Q: The target is an ANTAR domain-containing protein from Aneurinibacillus danicus: MDMTKEIHQLKIRLKERKVIDKAKEILAELKNISLAEAYQMLRLKAMSDRQSIETVSRSIVTAYDLIQIEKGKSKNHS
The starting nanobody, numbered sequentially along its chain, is: QVQLQESGGGLVQAGGSLRLSCAASGRTSSLWGMGWFRQAPGKEREFVAAIHWLLDRTKYVDSVKGRFTISRDNSKNTVYLEMNSLKPEDTAVYYCGASKAPNAVKLSVSNIDYWGQGTQVTVSS

Structure prediction before any mutation:
Amino acid sequence: MDMTKEIHQLKIRLKERKVIDKAKEILAELKNISLAEAYQMLRLKAMSDRQSIETVSRSIVTAYDLIQIEKGKSKNHS
Amino acid sequence: QVQLQESGGGLVQAGGSLRLSCAASGRTSSLWGMGWFRQAPGKEREFVAAIHWLLDRTKYVDSVKGRFTISRDNSKNTVYLEMNSLKPEDTAVYYCGASKAPNAVKLSVSNIDYWGQGTQVTVSS
Repeated sequence: MDMTKEIHQLKIRLKERKVIDKAKEILAELKNISLAEAYQMLRLKAMSDRQSIETVSRSIVTAYDLIQIEKGKSKNHS
Repeated sequence: QVQLQESGGGLVQAGGSLRLSCAASGRTSSLWGMGWFRQAPGKEREFVAAIHWLLDRTKYVDSVKGRFTISRDNSKNTVYLEMNSLKPEDTAVYYCGASKAPNAVKLSVSNIDYWGQGTQVTVSS
């Protein structure tokens, strides 16, 4: 019943939701699906992998960010 | 389980082109990545190219960069390897591999969970 500990847990949950939201946006754009469908993909993937949705989302965001860096380097010649 | 079926290998002259296909079936939702590996006689199986199953991010071994392109058909569970400017040193059995590992952008032989049976590519001089 520590109020400081409860606030810390809420901040952790907010950060987790931010990364999940970004992963949903990435999947929705790349696969041309709704955000709700993208969230279901993350949920099913997390269940299949026995991992948290946050862990799956973080892996997707990390991979996407690396792709964006690569595309920025080569876009001028297409 | 996941089953992988390669096709498209054959005999080609140096400088020629081939396109390999790998069809995945079964529980493909468990995959994080797919890729191509190759094994020449008397050598260990080595990484060639990989594609991230969800984001289509690609990686290549340096010796094939600019000559090989890995791609995926979004409507099918099929991955392709387009091989151009082929050299005799590209001669090998090419294997399709699939991984359940979450960081599949770094595919290696050790993190492949499913293998195809392989398809022979022979590049004559």
What is the site like?

A: It is a helical surface where hydrophobic target residues, including Leu30, Met41, Ile60 and Ile67, mix with charged ones such as Lys31, Lys45 and Lys71. All structures and binding changes here are computed predictions, not laboratory measurements. Each candidate is compared with the parent sequence, the best design so far.

Q: What does changing the binder's Leu55 to Gly, in CDR2, do?

A: The starting design has no reliable placement on the target, so its contacts are unknown. The candidate ranks lower and is equally unplaced, leaving the cause open.

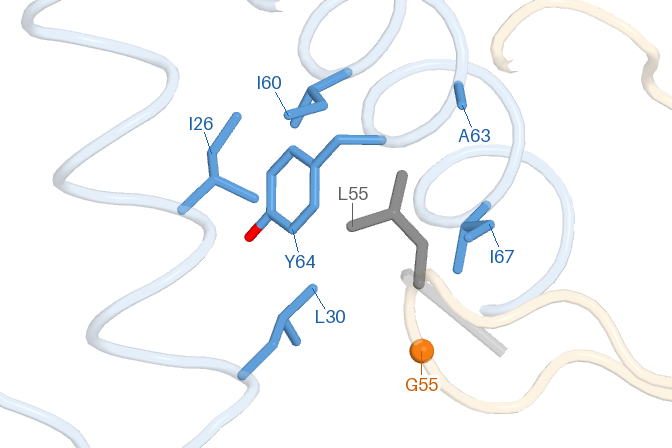
Leu55 to Gly near target Leu30, Tyr64 and Ile67, with the old side chain gray, the new residue orange and target residues blue. Here and below, any dashes link polar atoms that lie close in one sampled model; the text goes by what most predictions agree on, which may be fewer bonds.

Q: And its neighbor, Leu54 to Arg?

A: The calculation disfavors it. Neither version docks convincingly, so no contact explains why.

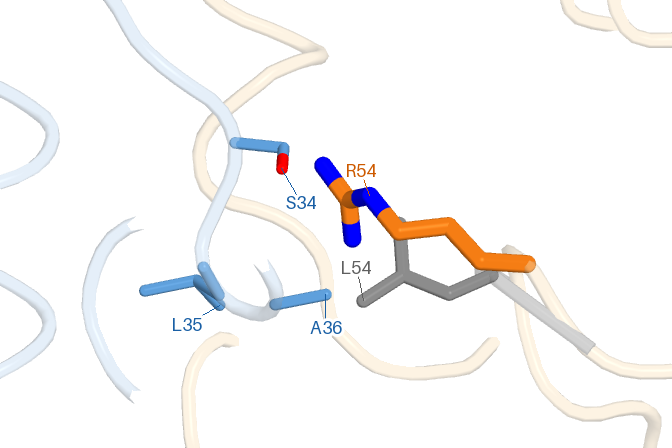
Leu54 to Arg near target Ser34, Leu35 and Ala36, with the parent overlaid on the candidate's pose.

Q: What about Ser29 to Asn, in CDR1?

A: This exchange of small polar residues is predicted to be harmless. The pose stays uncertain, and the parent is kept.

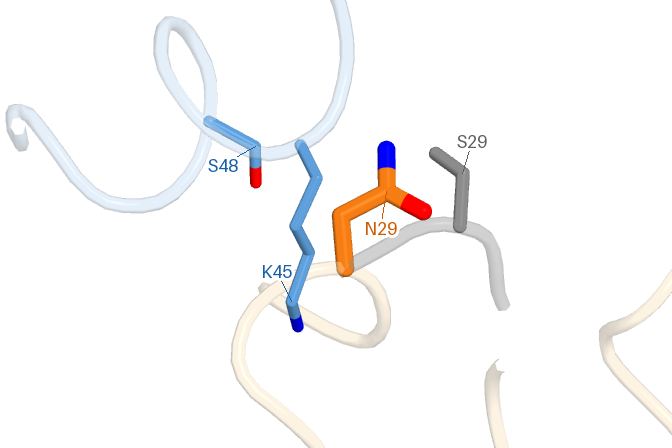
Ser29 to Asn near target Lys45 and Ser48.

Q: Trp32 to Leu, in the same loop?

A: It is predicted to bind more weakly. Losing a broad aromatic surface may matter, though there is no trustworthy pose to check.

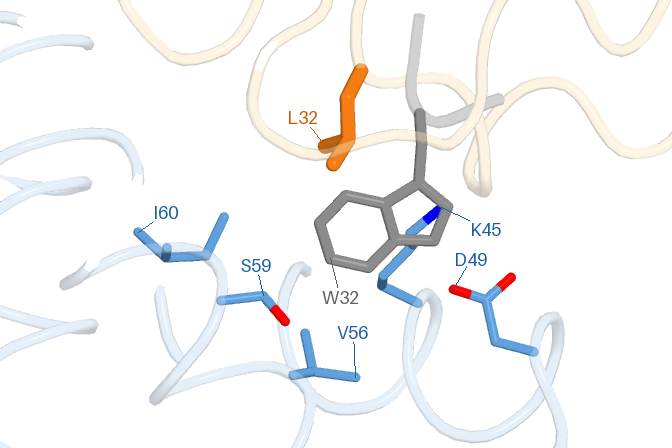
Trp32 to Leu near target Lys45, Ser59 and Ile60.

Q: How does Leu54 to Tyr fare?

A: It ranks higher and becomes the parent sequence. A credible pose emerges, with Tyr54 against the target's Met41 and Lys45. An aromatic ring plausibly covers methionine and the hydrocarbon stem of lysine better than leucine, without arginine's positive charge.

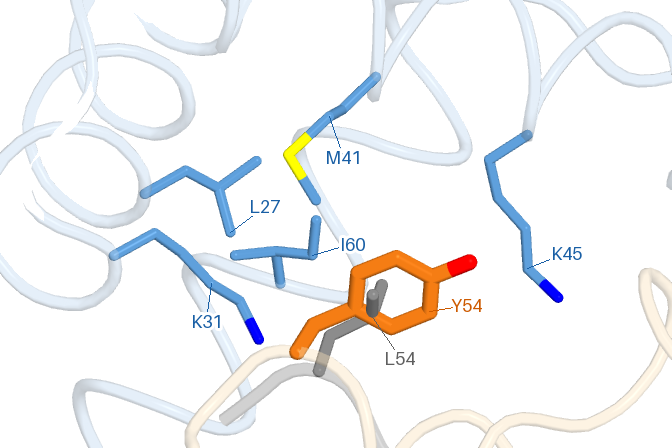
Leu54 to Tyr near target Met41 and Lys45.

Q: The backbone of Ser30, in CDR1, hydrogen-bonds to the target's Lys45. What about Ser30 to Trp?

A: That is predicted to be harmful, and the placement becomes uncertain. A bulky ring may fit poorly where the loop's backbone approaches the helix.

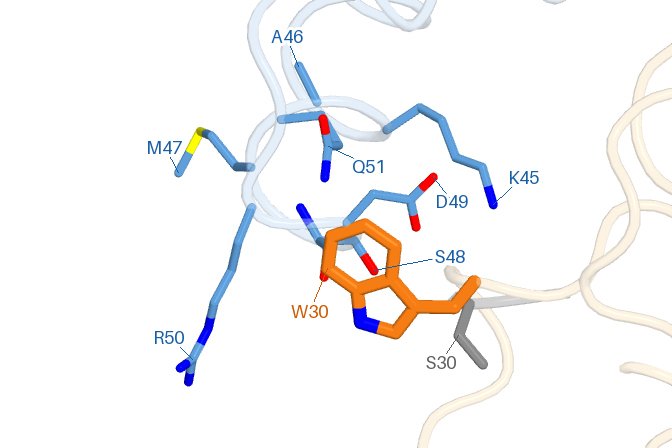
Ser30 to Trp near target Lys45 and Ser48, overlaid on the parent's pose.

Q: Arg27, also in CDR1, hydrogen-bonds to the backbone of target Ser48. And Arg27 to Leu?

A: The ranking is about the same, so the parent stays. Leucine only grazes Ser48, suggesting that the hydrogen bond is dispensable.

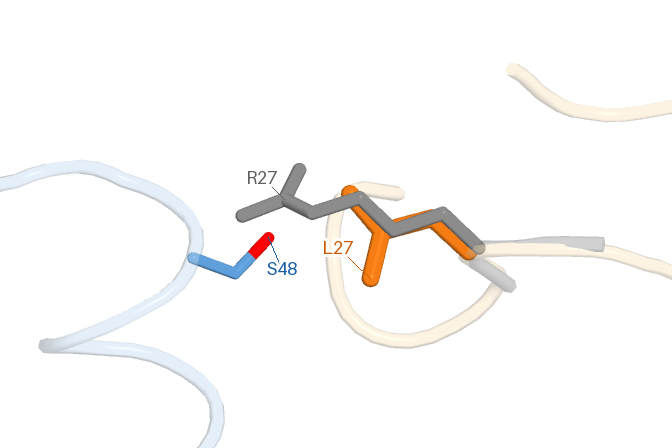
Arg27 to Leu near target Ser48, with the parent overlaid on the candidate's pose.

Q: What if Ser30 to Trp, Trp53 to Gln, Tyr54 to Glu and CDR3's Pro102 to Leu come together?

A: In the parent, Ser30 and Trp53 make backbone hydrogen bonds to target Lys45 and Lys31 respectively, Tyr54 covers Met41 and Lys45, and Pro102 meets Ser59. The candidate ranks far lower and cannot be placed reliably. Losing the tyrosine ring may contribute, but the four effects cannot be separated.

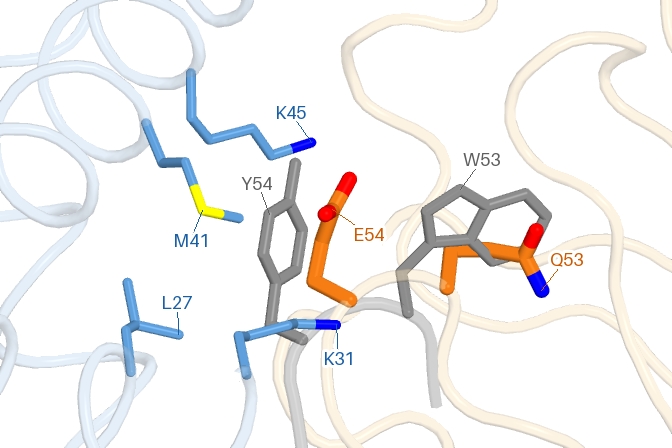
Tyr54 to Glu and Trp53 to Gln near target Lys31, Met41 and Lys45, overlaid on the parent's pose.

Q: Trp32 rests against the target's Lys45, Ser59 and Ile60. How about Trp32 to Tyr?

A: Predicted binding is much weaker, with no dependable pose. Since leucine also fares worse here, the position probably needs tryptophan's large double ring.

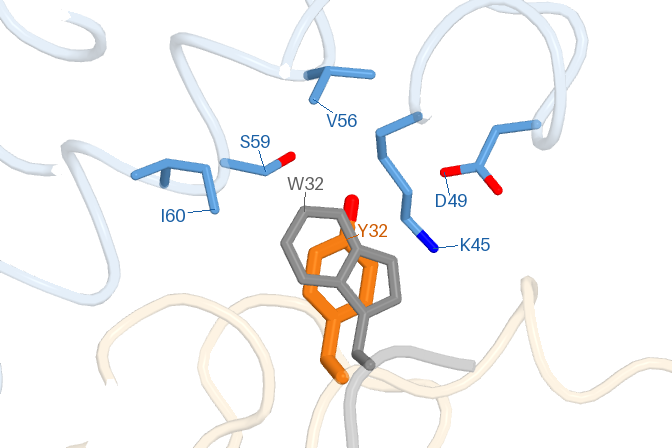
Trp32 to Tyr near target Lys45, Ser59 and Ile60.

Q: Leu31 bonds to target Lys45 through its backbone. What follows from Leu31 to His?

A: The calculation strongly disfavors it, and the docking becomes doubtful. Histidine could make the same backbone bond, so the contacts do not explain this; leucine may help shape CDR1.

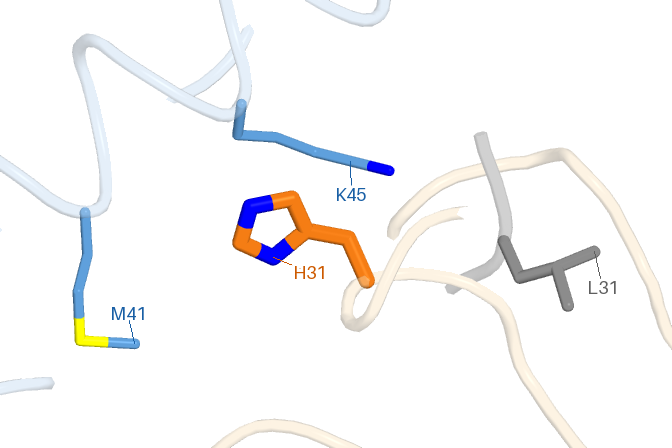
Leu31 to His near target Met41 and Lys45, overlaid on the parent's pose.

Q: Leu55 nestles among the target's Leu30, Ala63, Tyr64 and Ile67. What of Leu55 to Asn?

A: It ranks far lower and loses the defined pose. This patch likely wants a hydrophobic side chain to fill it, which neither asparagine nor glycine supplies.

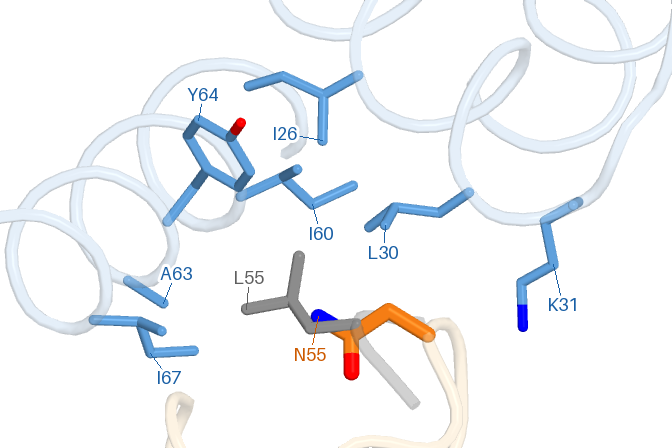
Leu55 to Asn near target Leu30, Ala63, Tyr64 and Ile67, overlaid on the parent's pose.

Q: And Arg27 to Gln, Ser29 to Asn, Leu55 to Trp and Arg57 to Gln combined?

A: Beforehand, Arg27 hydrogen-bonds to target Ser48, Ser29 bonds to Lys45 and Ser48, Leu55 fills its patch, and Arg57 touches Ile67. The combination is predicted to be very harmful, leaving the placement unresolved. Tryptophan might overfill the patch, but no candidate isolates that substitution.

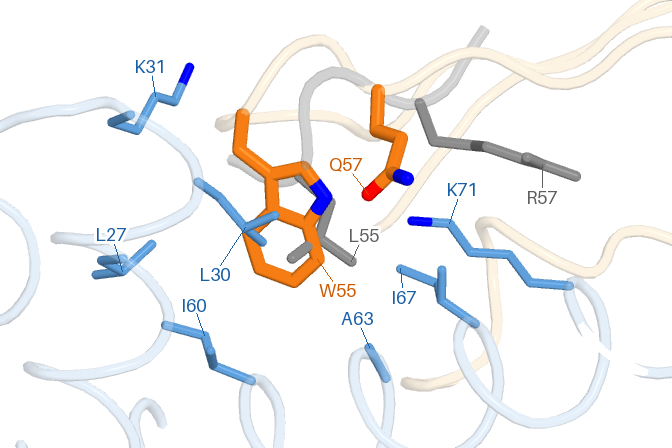
Leu55 to Trp and Arg57 to Gln near target Leu30, Ile67 and Lys71.

Q: What about Arg57 to Ser alone, at that CDR2 contact with Ile67?

A: It is predicted to bind more tightly and is carried forward. Serine still touches Ile67, so the benefit may come from removing a positive charge near the target's Lys71.

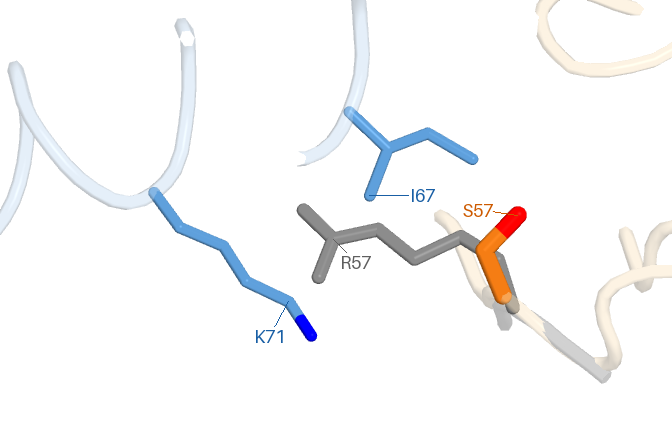
Arg57 to Ser near target Ile67 and Lys71.

Q: Val105, in CDR3, also leans on Ile67. And Val105 to Leu?

A: The calculation is essentially indifferent, and valine stays. Leucine keeps the same contact, its extra carbon apparently adding little.

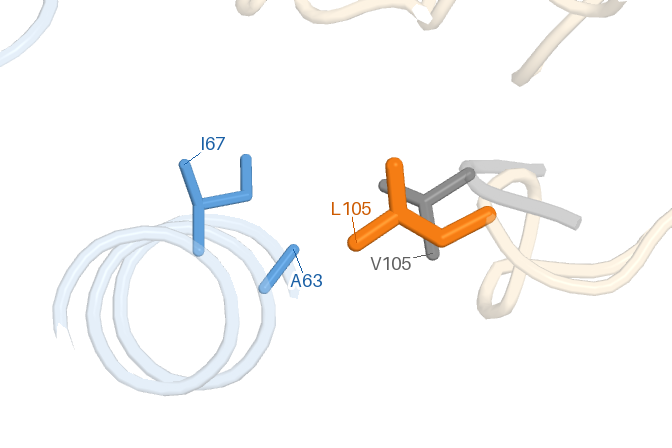
Val105 to Leu near target Ala63 and Ile67.

Q: How do Ser29 to Glu, Asp56 to Glu, Ser57 to Asp and Pro102 to Asn do together?

A: In the parent, Ser29 hydrogen-bonds to target Lys45 and Ser48, Asp56 forms a salt bridge with Lys31, Ser57 touches Ile67, and Pro102 just brushes Ser59. The set is favored and becomes the parent sequence. Glu29 keeps the backbone bond to Lys45 and now simply rests on Ser48. Glu56 retains the salt bridge, Asp57 stays on Ile67, and Asn102 settles against Ser59, while Val105 leaves Ile67. Added negative charge may suit the target's lysines, though no single substitution can be credited.

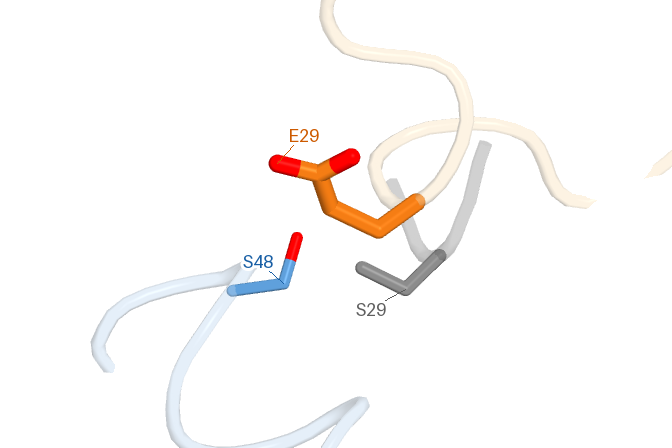
Ser29 to Glu near target Ser48.

Q: Trp53, in CDR2, now makes only glancing contact with target Lys31. What does Trp53 to Leu do?

A: It is predicted to be helpful and is kept. Leu53 makes a backbone hydrogen bond to Lys31, while Tyr54 gives up its own, leaves Ile60 and gains contact with Leu27. The smaller side chain perhaps lets the loop settle differently.

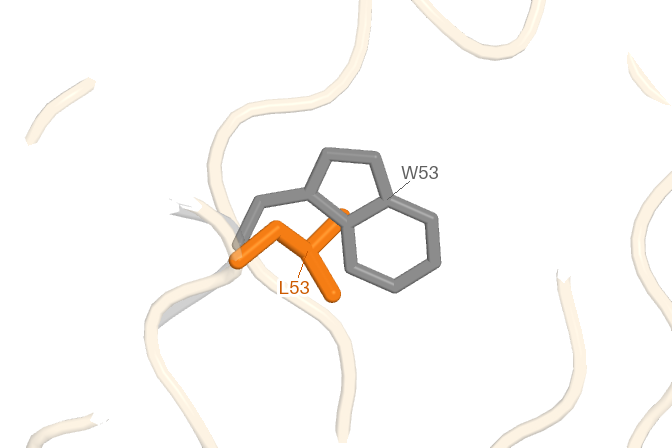
Trp53 to Leu, with no target residue close enough to be drawn.

Q: Ser30 now makes backbone bonds to target Lys45 and Ser48. What about Ser30 to Trp in this parent?

A: It ranks lower, so serine stays. Trp30 keeps only the Lys45 bond, and Leu31 loses its bond to that lysine, although Glu29 gains one to Ser48 and Asn102 one to Ser59. The bulk probably shifts CDR1's backbone.

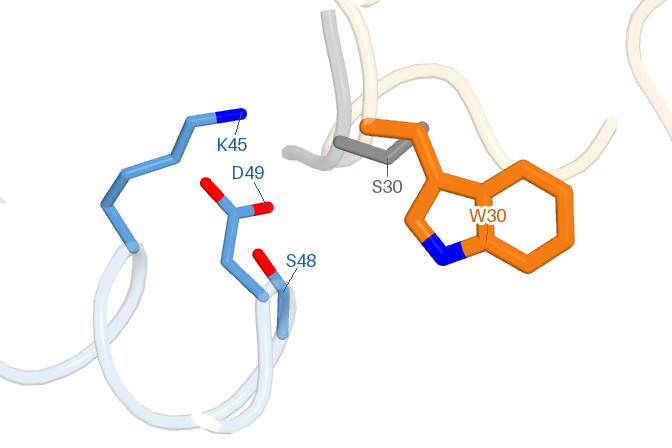
Ser30 to Trp near target Lys45, Ser48 and Asp49.

Q: Which design is best overall?

A: It carries Glu29, Leu53, Tyr54, Glu56, Asp57 and Asn102, ranks far above the start, and has a confidently predicted interface: QVQLQESGGGLVQAGGSLRLSCAASGRTESLWGMGWFRQAPGKEREFVAAIHLYLEDTKYVDSVKGRFTISRDNSKNTVYLEMNSLKPEDTAVYYCGASKANNAVKLSVSNIDYWGQGTQVTVSS

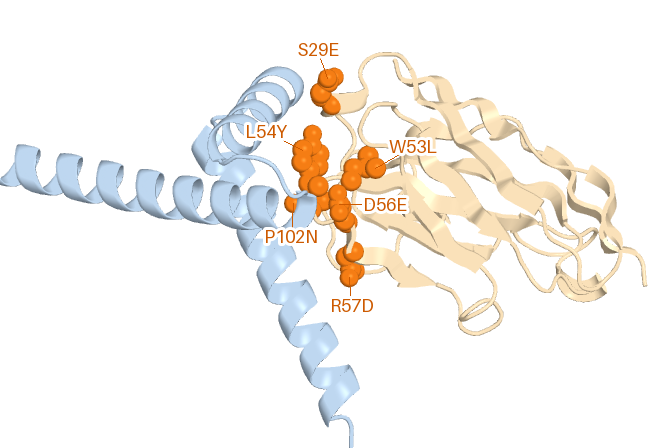
The whole complex, with the target pale blue, the binder pale orange and side chains that differ from the start as orange spheres.

Q: What does this target want from a binder?

A: The predictions favor three hydrophobic anchors: Trp32 on the target's Lys45, Ser59 and Ile60; Tyr54 on Leu27, Met41 and Lys45; and Leu55 among Leu30, Ala63, Tyr64 and Ile67. Binder residues 29 to 31 hold Lys45 through backbone hydrogen bonds, with small Ser30 and hydrophobic Leu31 preferred. At position 53, leucine outranks tryptophan.

Around this core, the modelled charges are complementary: the binder's Glu56, Asp57 and Lys59 pair with the target's Lys31, Lys71 and Glu70, respectively. In CDR3, Asn102 bonds to the backbone of target Ser59, and Ala104 meets Ala63 and Leu66. Positions 27 and 105 tolerate leucine without gain.

The calculation argues against tryptophan at 30, histidine at 31, smaller side chains at 32, glycine or asparagine at 55, and arginine at 54 or 57.